The binder covers a patch of bacterial large ribosomal subunit protein bL9 where a helix lies alongside β-strands and their adjoining loops, offering a mix of aromatic, aliphatic and charged side chains. The binder is a 124-residue nanobody that reaches this surface mainly through its CDR3 loop.

Target sequence: MRVILLQDIKGLGKKFDVKEVKSGYARNFLLPKNLAKIATEKSIKEIERQKTIVRKRIENLKEAREAIAEKLKEKEFHFYVEVGEHQEVFGSITKDDVKRAIKDFITFLPPDLEKEILKKIKIDSNRTLKTLGEHLVEVNLGEGLEFQIKAILNQKALNNG

Starting nanobody: QVQLVESGGGLVQPGGSLRLSCAASGFTLSDYDMGWFRQDPGKEREFVAALLGSDGSTAYADSVKGRFTISRDNAKNTLYLQMNNPKPEDTAVYYCARFVSLSGRPWNFAVAYWGQGTQVTVSS

Here is the predicted structure of the unmutated complex.
Amino acid sequence: MRVILLQDIKGLGKKFDVKEVKSGYARNFLLPKNLAKIATEKSIKEIERQKTIVRKRIENLKEAREAIAEKLKEKEFHFYVEVGEHQEVFGSITKDDVKRAIKDFITFLPPDLEKEILKKIKIDSNRTLKTLGEHLVEVNLGEGLEFQIKAILNQKALNNG
Amino acid sequence: QVQLVESGGGLVQPGGSLRLSCAASGFTLSDYDMGWFRQDPGKEREFVAALLGSDGSTAYADSVKGRFTISRDNAKNTLYLQMNNPKPEDTAVYYCARFVSLSGRPWNFAVAYWGQGTQVTVSS
Repeated sequence: MRVILLQDIKGLGKKFDVKEVKSGYARNFLLPKNLAKIATEKSIKEIERQKTIVRKRIENLKEAREAIAEKLKEKEFHFYVEVGEHQEVFGSITKDDVKRAIKDFITFLPPDLEKEILKKIKIDSNRTLKTLGEHLVEVNLGEGLEFQIKAILNQKALNNG
Repeated sequence: QVQLVESGGGLVQPGGSLRLSCAASGFTLSDYDMGWFRQDPGKEREFVAALLGSDGSTAYADSVKGRFTISRDNAKNTLYLQMNNPKPEDTAVYYCARFVSLSGRPWNFAVAYWGQGTQVTVSS
């Protein structure tokens, strides 16, 4: 009996695979639990259509991530901060501050793609930025797309507020 | 399409006055923290003044305090820098900037966008 898997099943296959299985296994386990459905010409064509839609979305997201990375590479993100007597940055620049600067910069994408990509953005979480000068910050946009951006901490010469 | 366009620069005599304008488009200026920077050739940009979008609070570099005033006109979506009693050391290219608010410290800024700049020259 040929079935289309509706999810990844360990030892059998991945979601949307067409597999030949014993009829008892299909009828008593896979089909009743909605783990698979019967492979017919109609159901196979529908699954291929769904695969095409998913593939195009993955390609669109990949292109959007690459466009973001290209605009962010080598961009200098300037932070203007107060410092203490030992030139330590008051409050330090956190990964969330860096995310906020990136988010404010990349308003050029369609909102649905922007939201999806920013949801998965990761900044090197091991350090806050506590010293004046240049810092290279690792950015991960998901799907293995990693690169560095420059965060530059500048002392501002401001004394009131 | 965020754009910041500075204007109003030029030649001014010491003791005179000049008002710089920064027309903003693509966003509502009063929703953001804004500021002015200046730069001499071959040097880094220097902070001049800031205006917080949330409450209108201002801050100034010591070198311009009491002489320069930052303000805005929300109806025109325009930021201003009023330069009173300019000195030769105020000669620079002046840049309008839109800031990104940082956590925990309202006077710490990241600059998201810069204008193209306007030259101010104070004759000696």

All structures and outcomes here are computed predictions of the interface, not measurements. Numbering runs sequentially along each chain, without an antibody scheme. Each round makes two substitutions in the parent, the best design so far, so neither can take sole credit or blame.

## Round 1

In CDR3, binder Ser103 hydrogen-bonds to target Asp97, and binder Tyr113 to the backbone of target Asp104 and Phe105. What do S103V and Y113K do?

Result: The pair is predicted to impair binding, and no reliable pose emerges. Both substitutions remove a hydroxyl, which may cost hydrogen bonds.

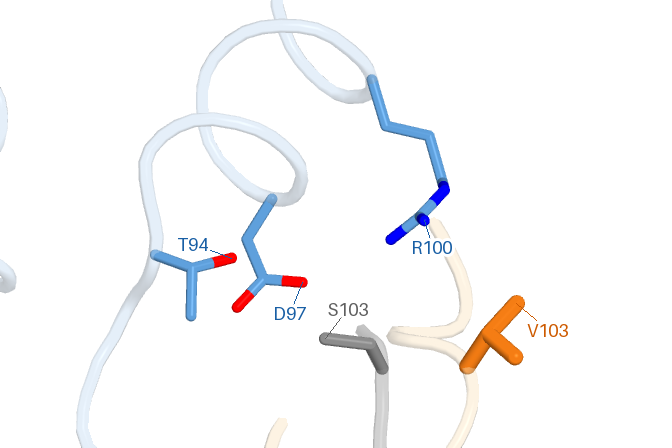
S103V near target Thr94, Asp97 and Arg100, with the old side chain gray, the new one orange and target residues blue. Here and below, any dashes link polar atoms that lie close in one sampled model; a bond that most other predictions lack is treated as absent in the text.

## Round 2

Binder Tyr32, in CDR1, grazes target Asp104, while binder Ser103 bonds to target Asp97. How do Y32W and S103G fare?

Result: They are predicted to impair binding, leaving the pose uncertain. Glycine lacks serine's hydroxyl and may loosen the loop.

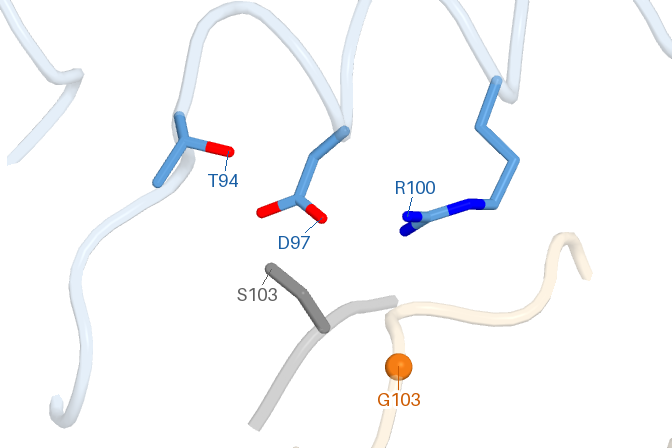
S103G laid onto the parent's pose, near target Thr94, Asp97 and Arg100.

## Round 3

Binder Asn108 touches target Val81 and hydrogen-bonds to the backbone of target Glu82 and Phe90. Binder Phe109 pairs backbones with target Tyr80 and contacts target Lys156. What follows from N108S and F109L?

Result: Predicted binding is impaired, with no dependable pose. Serine may be too short to bridge the backbone groups that asparagine reaches.

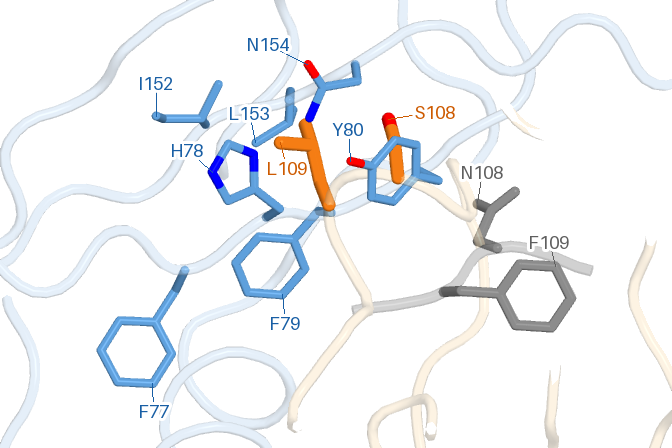
F109L and N108S laid onto the parent's pose, near target Phe79, Tyr80 and Asn154.

## Round 4

In CDR3, binder Ser101 brushes target Arg100. Binder Arg105 forms a salt bridge with target Glu82 and lies against target Phe90 and Gly91. What about S101E with R105F?

Result: This pair is predicted to improve binding and becomes the parent. The backbone of binder Glu101 bonds to target Arg100, and binder Phe105 rests on target Phe90. Elsewhere, binder Arg98 gains a hydrogen bond to target Thr107. Aromatic packing, and an acid near the target's arginine, may outweigh the lost salt bridge.

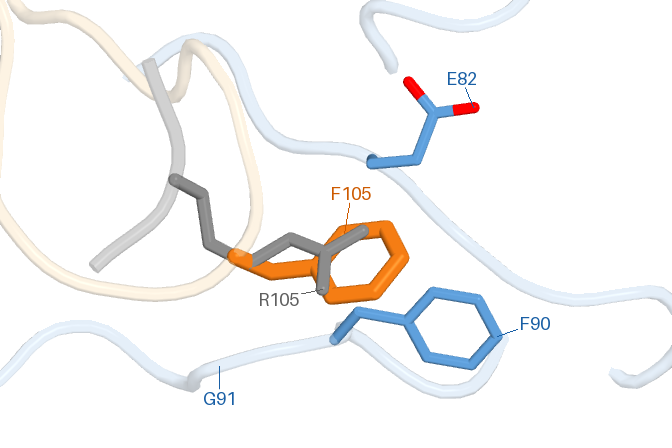
R105F beside target Glu82, Phe90 and Gly91.

## Round 5

Binder Ser103 bonds to target Asp97, and binder Phe109 lies against target Tyr80 and Lys156. How does binding respond to S103P and F109R?

Result: It is predicted to be greatly impaired, and the pose is unresolved. Proline has no backbone NH or hydroxyl to offer the aspartate, and arginine may be repelled by the target's lysine.

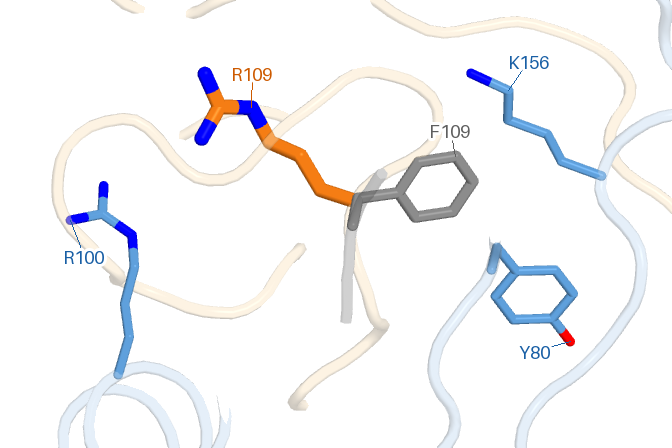
F109R laid onto the parent's pose, near target Tyr80, Arg100 and Lys156.

## Round 6

Binder Asn108 bonds to the target's backbone, and its CDR3 neighbor Ala110 sits against target Phe79. What happens with N108V and A110T?

Result: The substitutions are predicted to impair binding severely, yielding no trustworthy pose. Valine cannot replace the amide's hydrogen bonds, and threonine may crowd the ring.

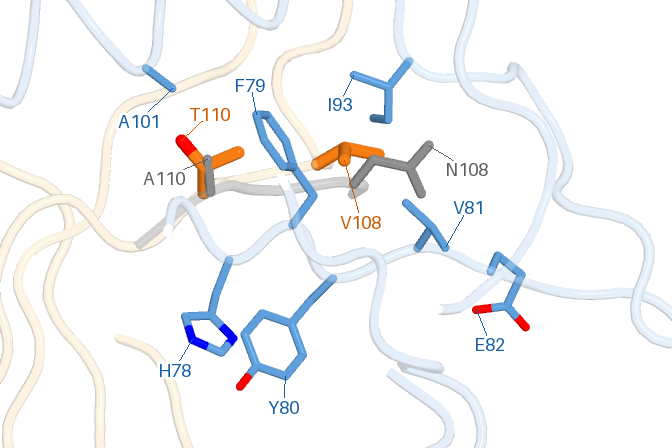
N108V and A110T laid onto the parent's pose, near target Phe79, Val81 and Glu82.

## Round 7

In CDR3, the backbone of binder Ala112 bonds to target Lys75, and the residue touches target Asp104 and Phe105. Binder Tyr113 contacts target Phe105 and bonds to its backbone. What do A112W and Y113F bring?

Result: A large impairment of binding is predicted, without a reliable pose. Tryptophan may not fit against the helix, and phenylalanine lacks tyrosine's hydroxyl.

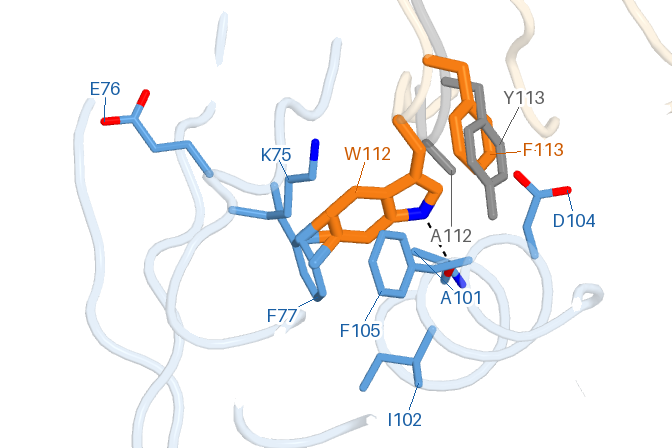
A112W and Y113F near target Lys75, Asp104 and Phe105.

## Round 8

In CDR3, binder Trp107 bonds through its backbone to target Lys156. Binder Val111 pairs backbones with target His78 and touches target Tyr80. How do W107D and V111F fare?

Result: They are predicted to impair binding sharply, and the pose is in doubt. Losing the indole may destabilize the loop, or the added ring may disturb strand pairing.

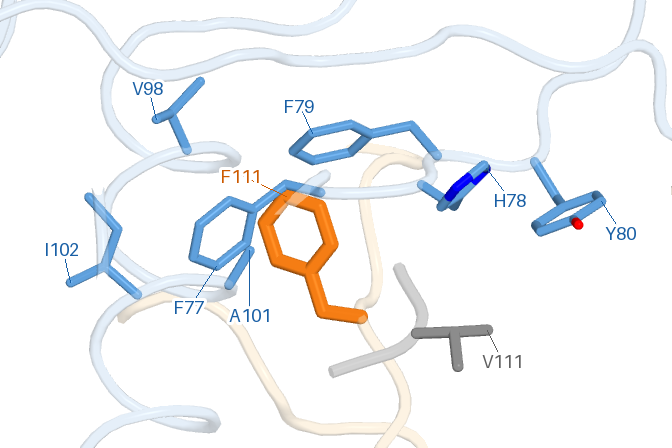
V111F laid onto the parent's pose, near target His78, Phe79 and Tyr80.

## Round 9

Binder Leu102, in CDR3, nestles against target Phe79, Asp97 and Arg100, and binder Ala112 against target Asp104 and Phe105. What is the effect of L102W and A112Y?

Result: Predicted binding is heavily impaired, with no convincing pose. Either large ring could overfill the space beside the helix.

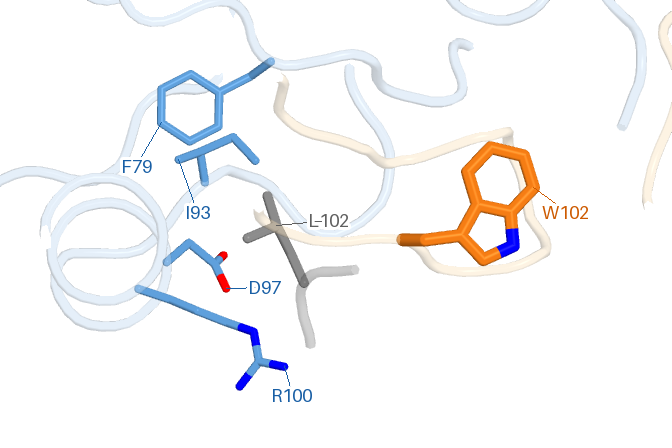
L102W laid onto the parent's pose, near target Phe79, Ile93, Asp97 and Arg100.

## Round 10

Binder Phe105 rests on target Phe90, and binder Phe109 on target Tyr80 and Lys156. What comes of F105G and F109D?

Result: This combination is predicted to impair binding greatly and gives no clear pose. Two rings disappear, probably taking hydrophobic packing with them, and aspartate tends to disfavor strands.

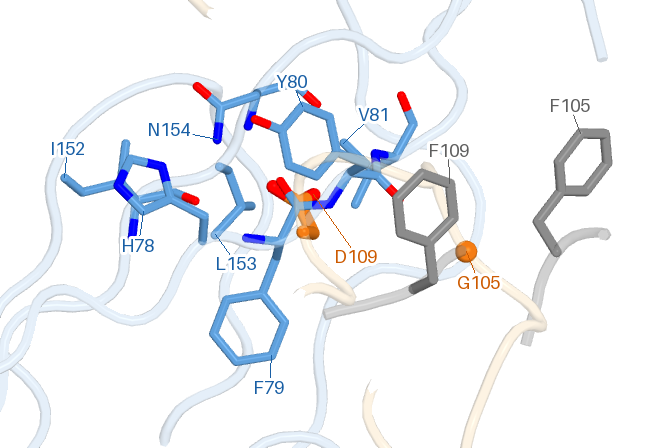
F109D and F105G laid onto the parent's pose, near target Phe79, Tyr80 and Val81.

## Round 11

Binder Tyr32 skims target Asp104 and Thr107, while binder Ala112 touches target Asp104 and Phe105. What do Y32F and A112V do?

Result: Together they are predicted to improve binding, and both carry forward. Binder Phe32 stays marginal. Binder Val112 keeps its predecessor's contacts and adds target Ala101, suggesting room for a modest increase in size. The gain comes although binder Ser103 loses its bonds to target Asp97 in this model.

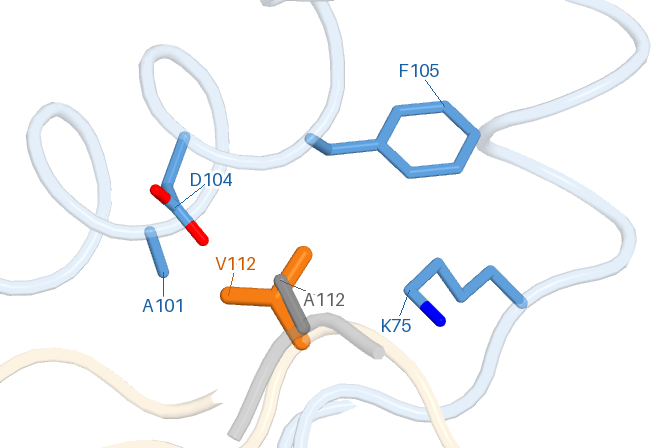
A112V among target Lys75, Ala101, Asp104 and Phe105.

## Round 12

Binder Phe109 and Val111 pair backbones with target Tyr80 and His78, respectively, and both lean on the tyrosine. How do F109W and V111L affect binding?

Result: They are predicted to impair it substantially. Backbone pairing survives, binder Leu111 adds packing against target His78, and the bonds from binder Ser103 return. However, binder Trp109 and framework Trp114 do not retain packing against target Tyr80, and binder Val112 leaves target Ala101. The extra bulk may shift the fit along the strand.

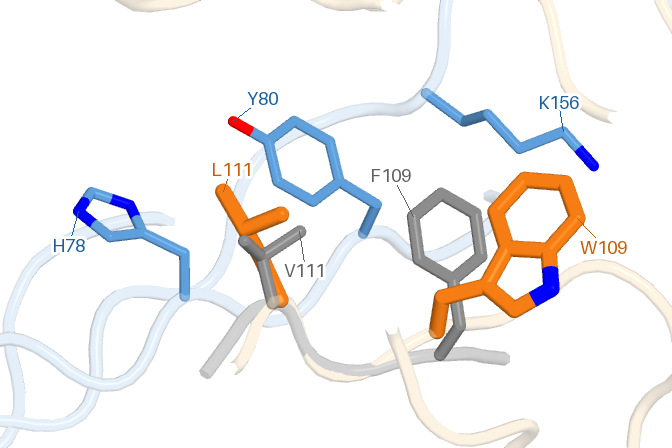
F109W and V111L beside target His78, Tyr80 and Lys156.

## Round 13

Binder Arg98, at the base of CDR3, forms a salt bridge with target Asp104 and hydrogen-bonds to its backbone and to target Thr107. Binder Phe109 lies against target Tyr80 and Lys156. What follows from R98K and F109V?

Result: Binding is predicted to improve, making this the new parent. Binder Lys98 trades the extra hydrogen bonds for contact with target Phe108 and keeps the salt bridge. Binder Val2, Phe27 and Phe32 also close around that ring, plausibly burying more hydrophobic surface. Binder Val109 retains only the backbone pairing, a role that suits strand-favoring valine.

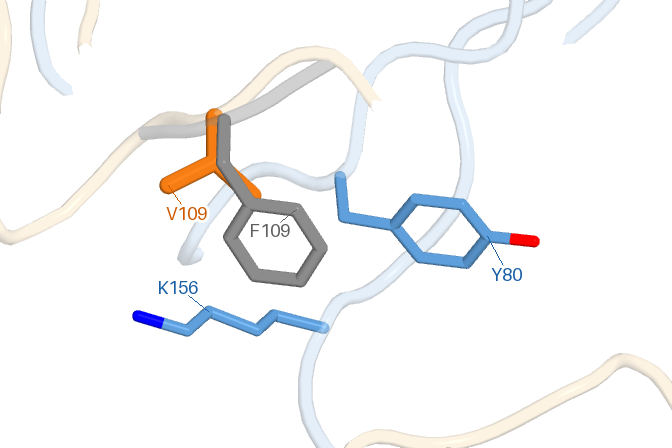
F109V beside target Tyr80 and Lys156.

## Round 14

Binder Val109 pairs with target Tyr80. Binder Tyr113 bonds to the backbone of target Phe105 and contacts target Phe105 and Phe108. What about V109Y with Y113N?

Result: A severe impairment of binding is predicted, and the pose is unreliable. Asparagine probably cannot match tyrosine's reach or aromatic packing.

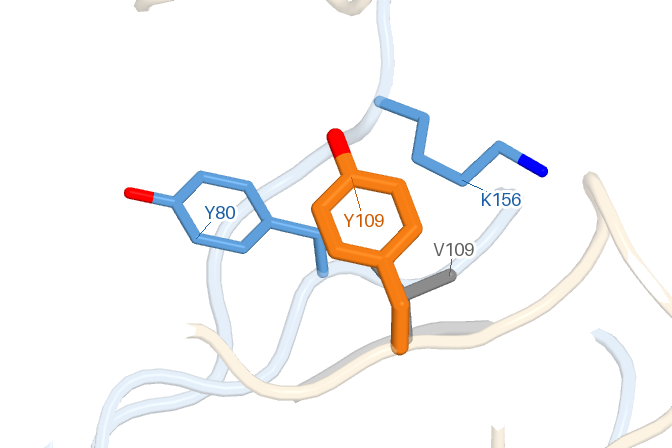
V109Y near target Tyr80 and Lys156.

## Round 15

Binder Leu102 touches target Phe79 and Asp97, and binder Tyr113 touches target Phe105 and Phe108. How do L102W and Y113I fare?

Result: The pair is predicted to impair binding greatly, with no credible pose. Tryptophan may again be too bulky, while isoleucine offers neither ring nor hydroxyl.

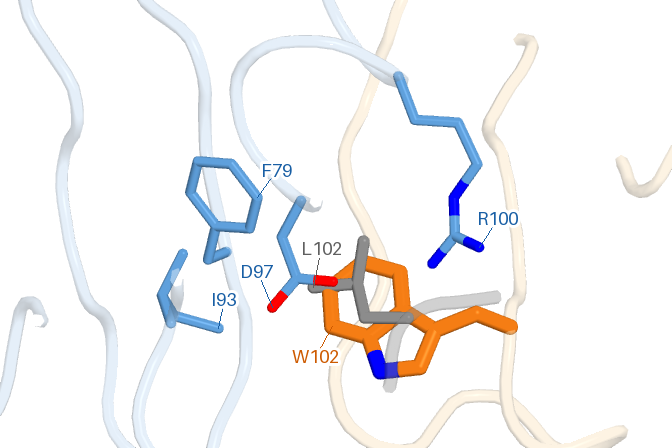
L102W near target Phe79, Ile93, Asp97 and Arg100.

## Round 16

In this parent, binder Ser103 bonds to target Asp97, and binder Val111 pairs with target His78 and touches target Tyr80. What do S103H and V111Q bring?

Result: Predicted binding is strongly impaired, and the pose is uncertain. Histidine may be too large for serine's place, and glutamine less suited than valine to packing along the strand.

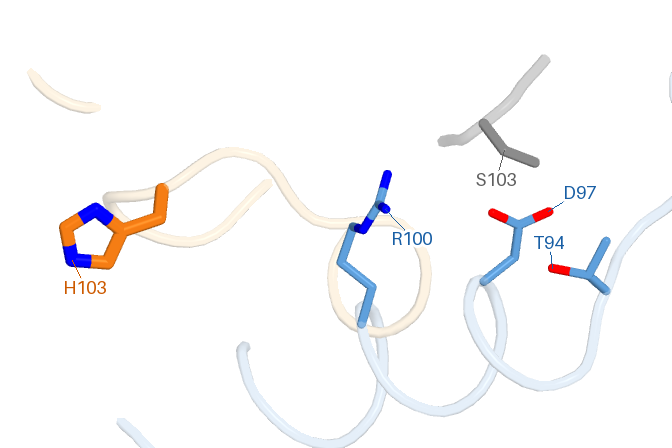
S103H laid onto the parent's pose, near target Thr94, Asp97 and Arg100.

## Round 17

Binder Asn108 touches target Val81 and Ile93 and bonds to the backbone of target Glu82 and Phe90. Binder Val109 pairs with target Tyr80. What happens with N108V and V109A?

Result: They are predicted to impair binding markedly, leaving no dependable pose. The amide is lost again, and alanine may support the strand less well than valine.

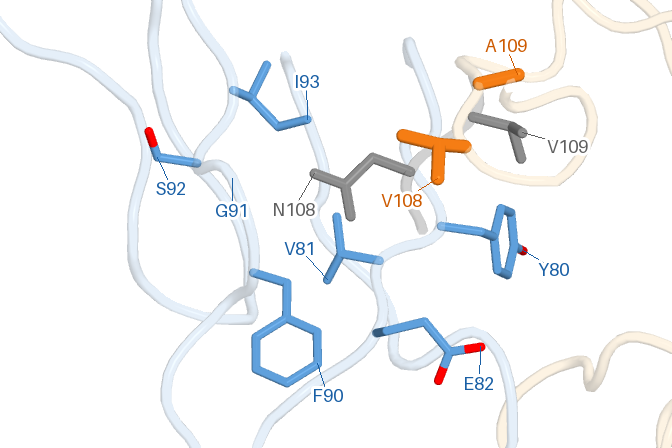
N108V and V109A laid onto the parent's pose, near target Tyr80, Val81, Glu82 and Phe90.

## Round 18

Binder Gly26, in CDR1, grazes target Phe108, and binder Leu102 contacts target Phe79 and Asp97. What is the effect of G26M and L102M?

Result: The substitutions are predicted to improve binding, and both are kept. Binder Met26 stays peripheral, while binder Met102 keeps leucine's contacts and reaches target Ile93, perhaps because its flexible, unbranched chain extends farther. Binder Phe105 gains contact with target Glu82, and binder framework Arg45 loses contact with target Tyr80.

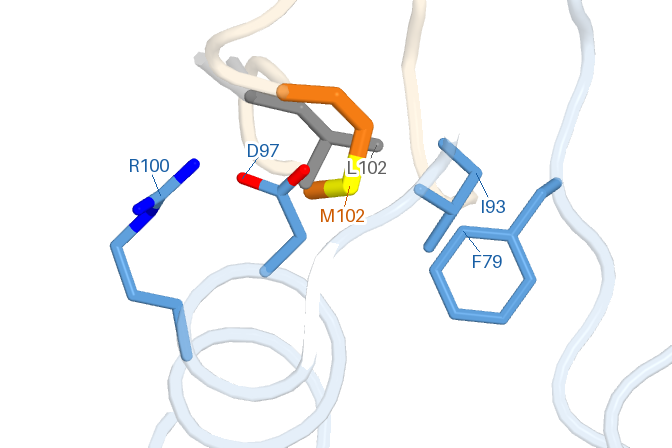
L102M among target Phe79, Ile93, Asp97 and Arg100.

## What this target wants

The best design comes from round 18 and carries G26M, Y32F, R98K, S101E, L102M, R105F, F109V and A112V. It has a confidently modelled interface and is predicted to bind far better than the start.

Final nanobody: QVQLVESGGGLVQPGGSLRLSCAASMFTLSDFDMGWFRQDPGKEREFVAALLGSDGSTAYADSVKGRFTISRDNAKNTLYLQMNNPKPEDTAVYYCAKFVEMSGFPWNVAVVYWGQGTQVTVSS

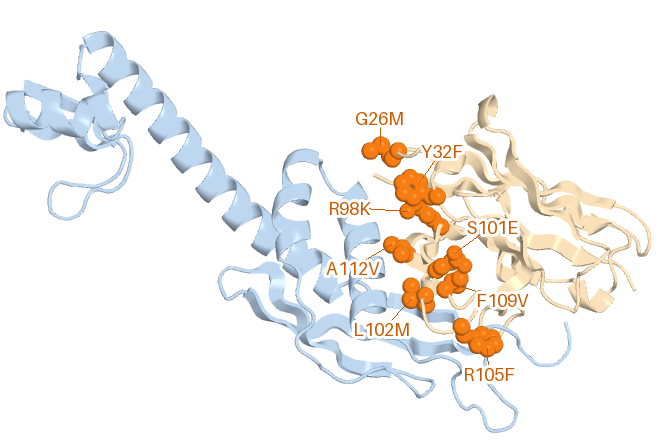
The final complex, with the target pale blue, the binder pale orange and side chains that differ from the start as orange spheres.

The predictions favor a CDR3 that pairs backbones with target His78 and Tyr80, using compact residues at binder positions 109 to 112: valine, alanine, valine, valine. They favor a flexible hydrophobic side chain at binder 102 for target Phe79 and Ile93, and an aromatic at binder 105 for target Phe90. Binder Lys98 supplies a positive charge for target Asp104 and joins binder Val2, Phe27, Phe32 and Tyr113 around target Phe108.

They also favor keeping binder Ser103 for target Asp97, and binder Asn108 and Tyr113 for the target's backbone. Every variant that replaces one of these is predicted to bind less well, though none tests a substitution alone. With the same caution, the predictions argue against large rings at binder 102, 111 and 112, and against charge or tryptophan at binder 109.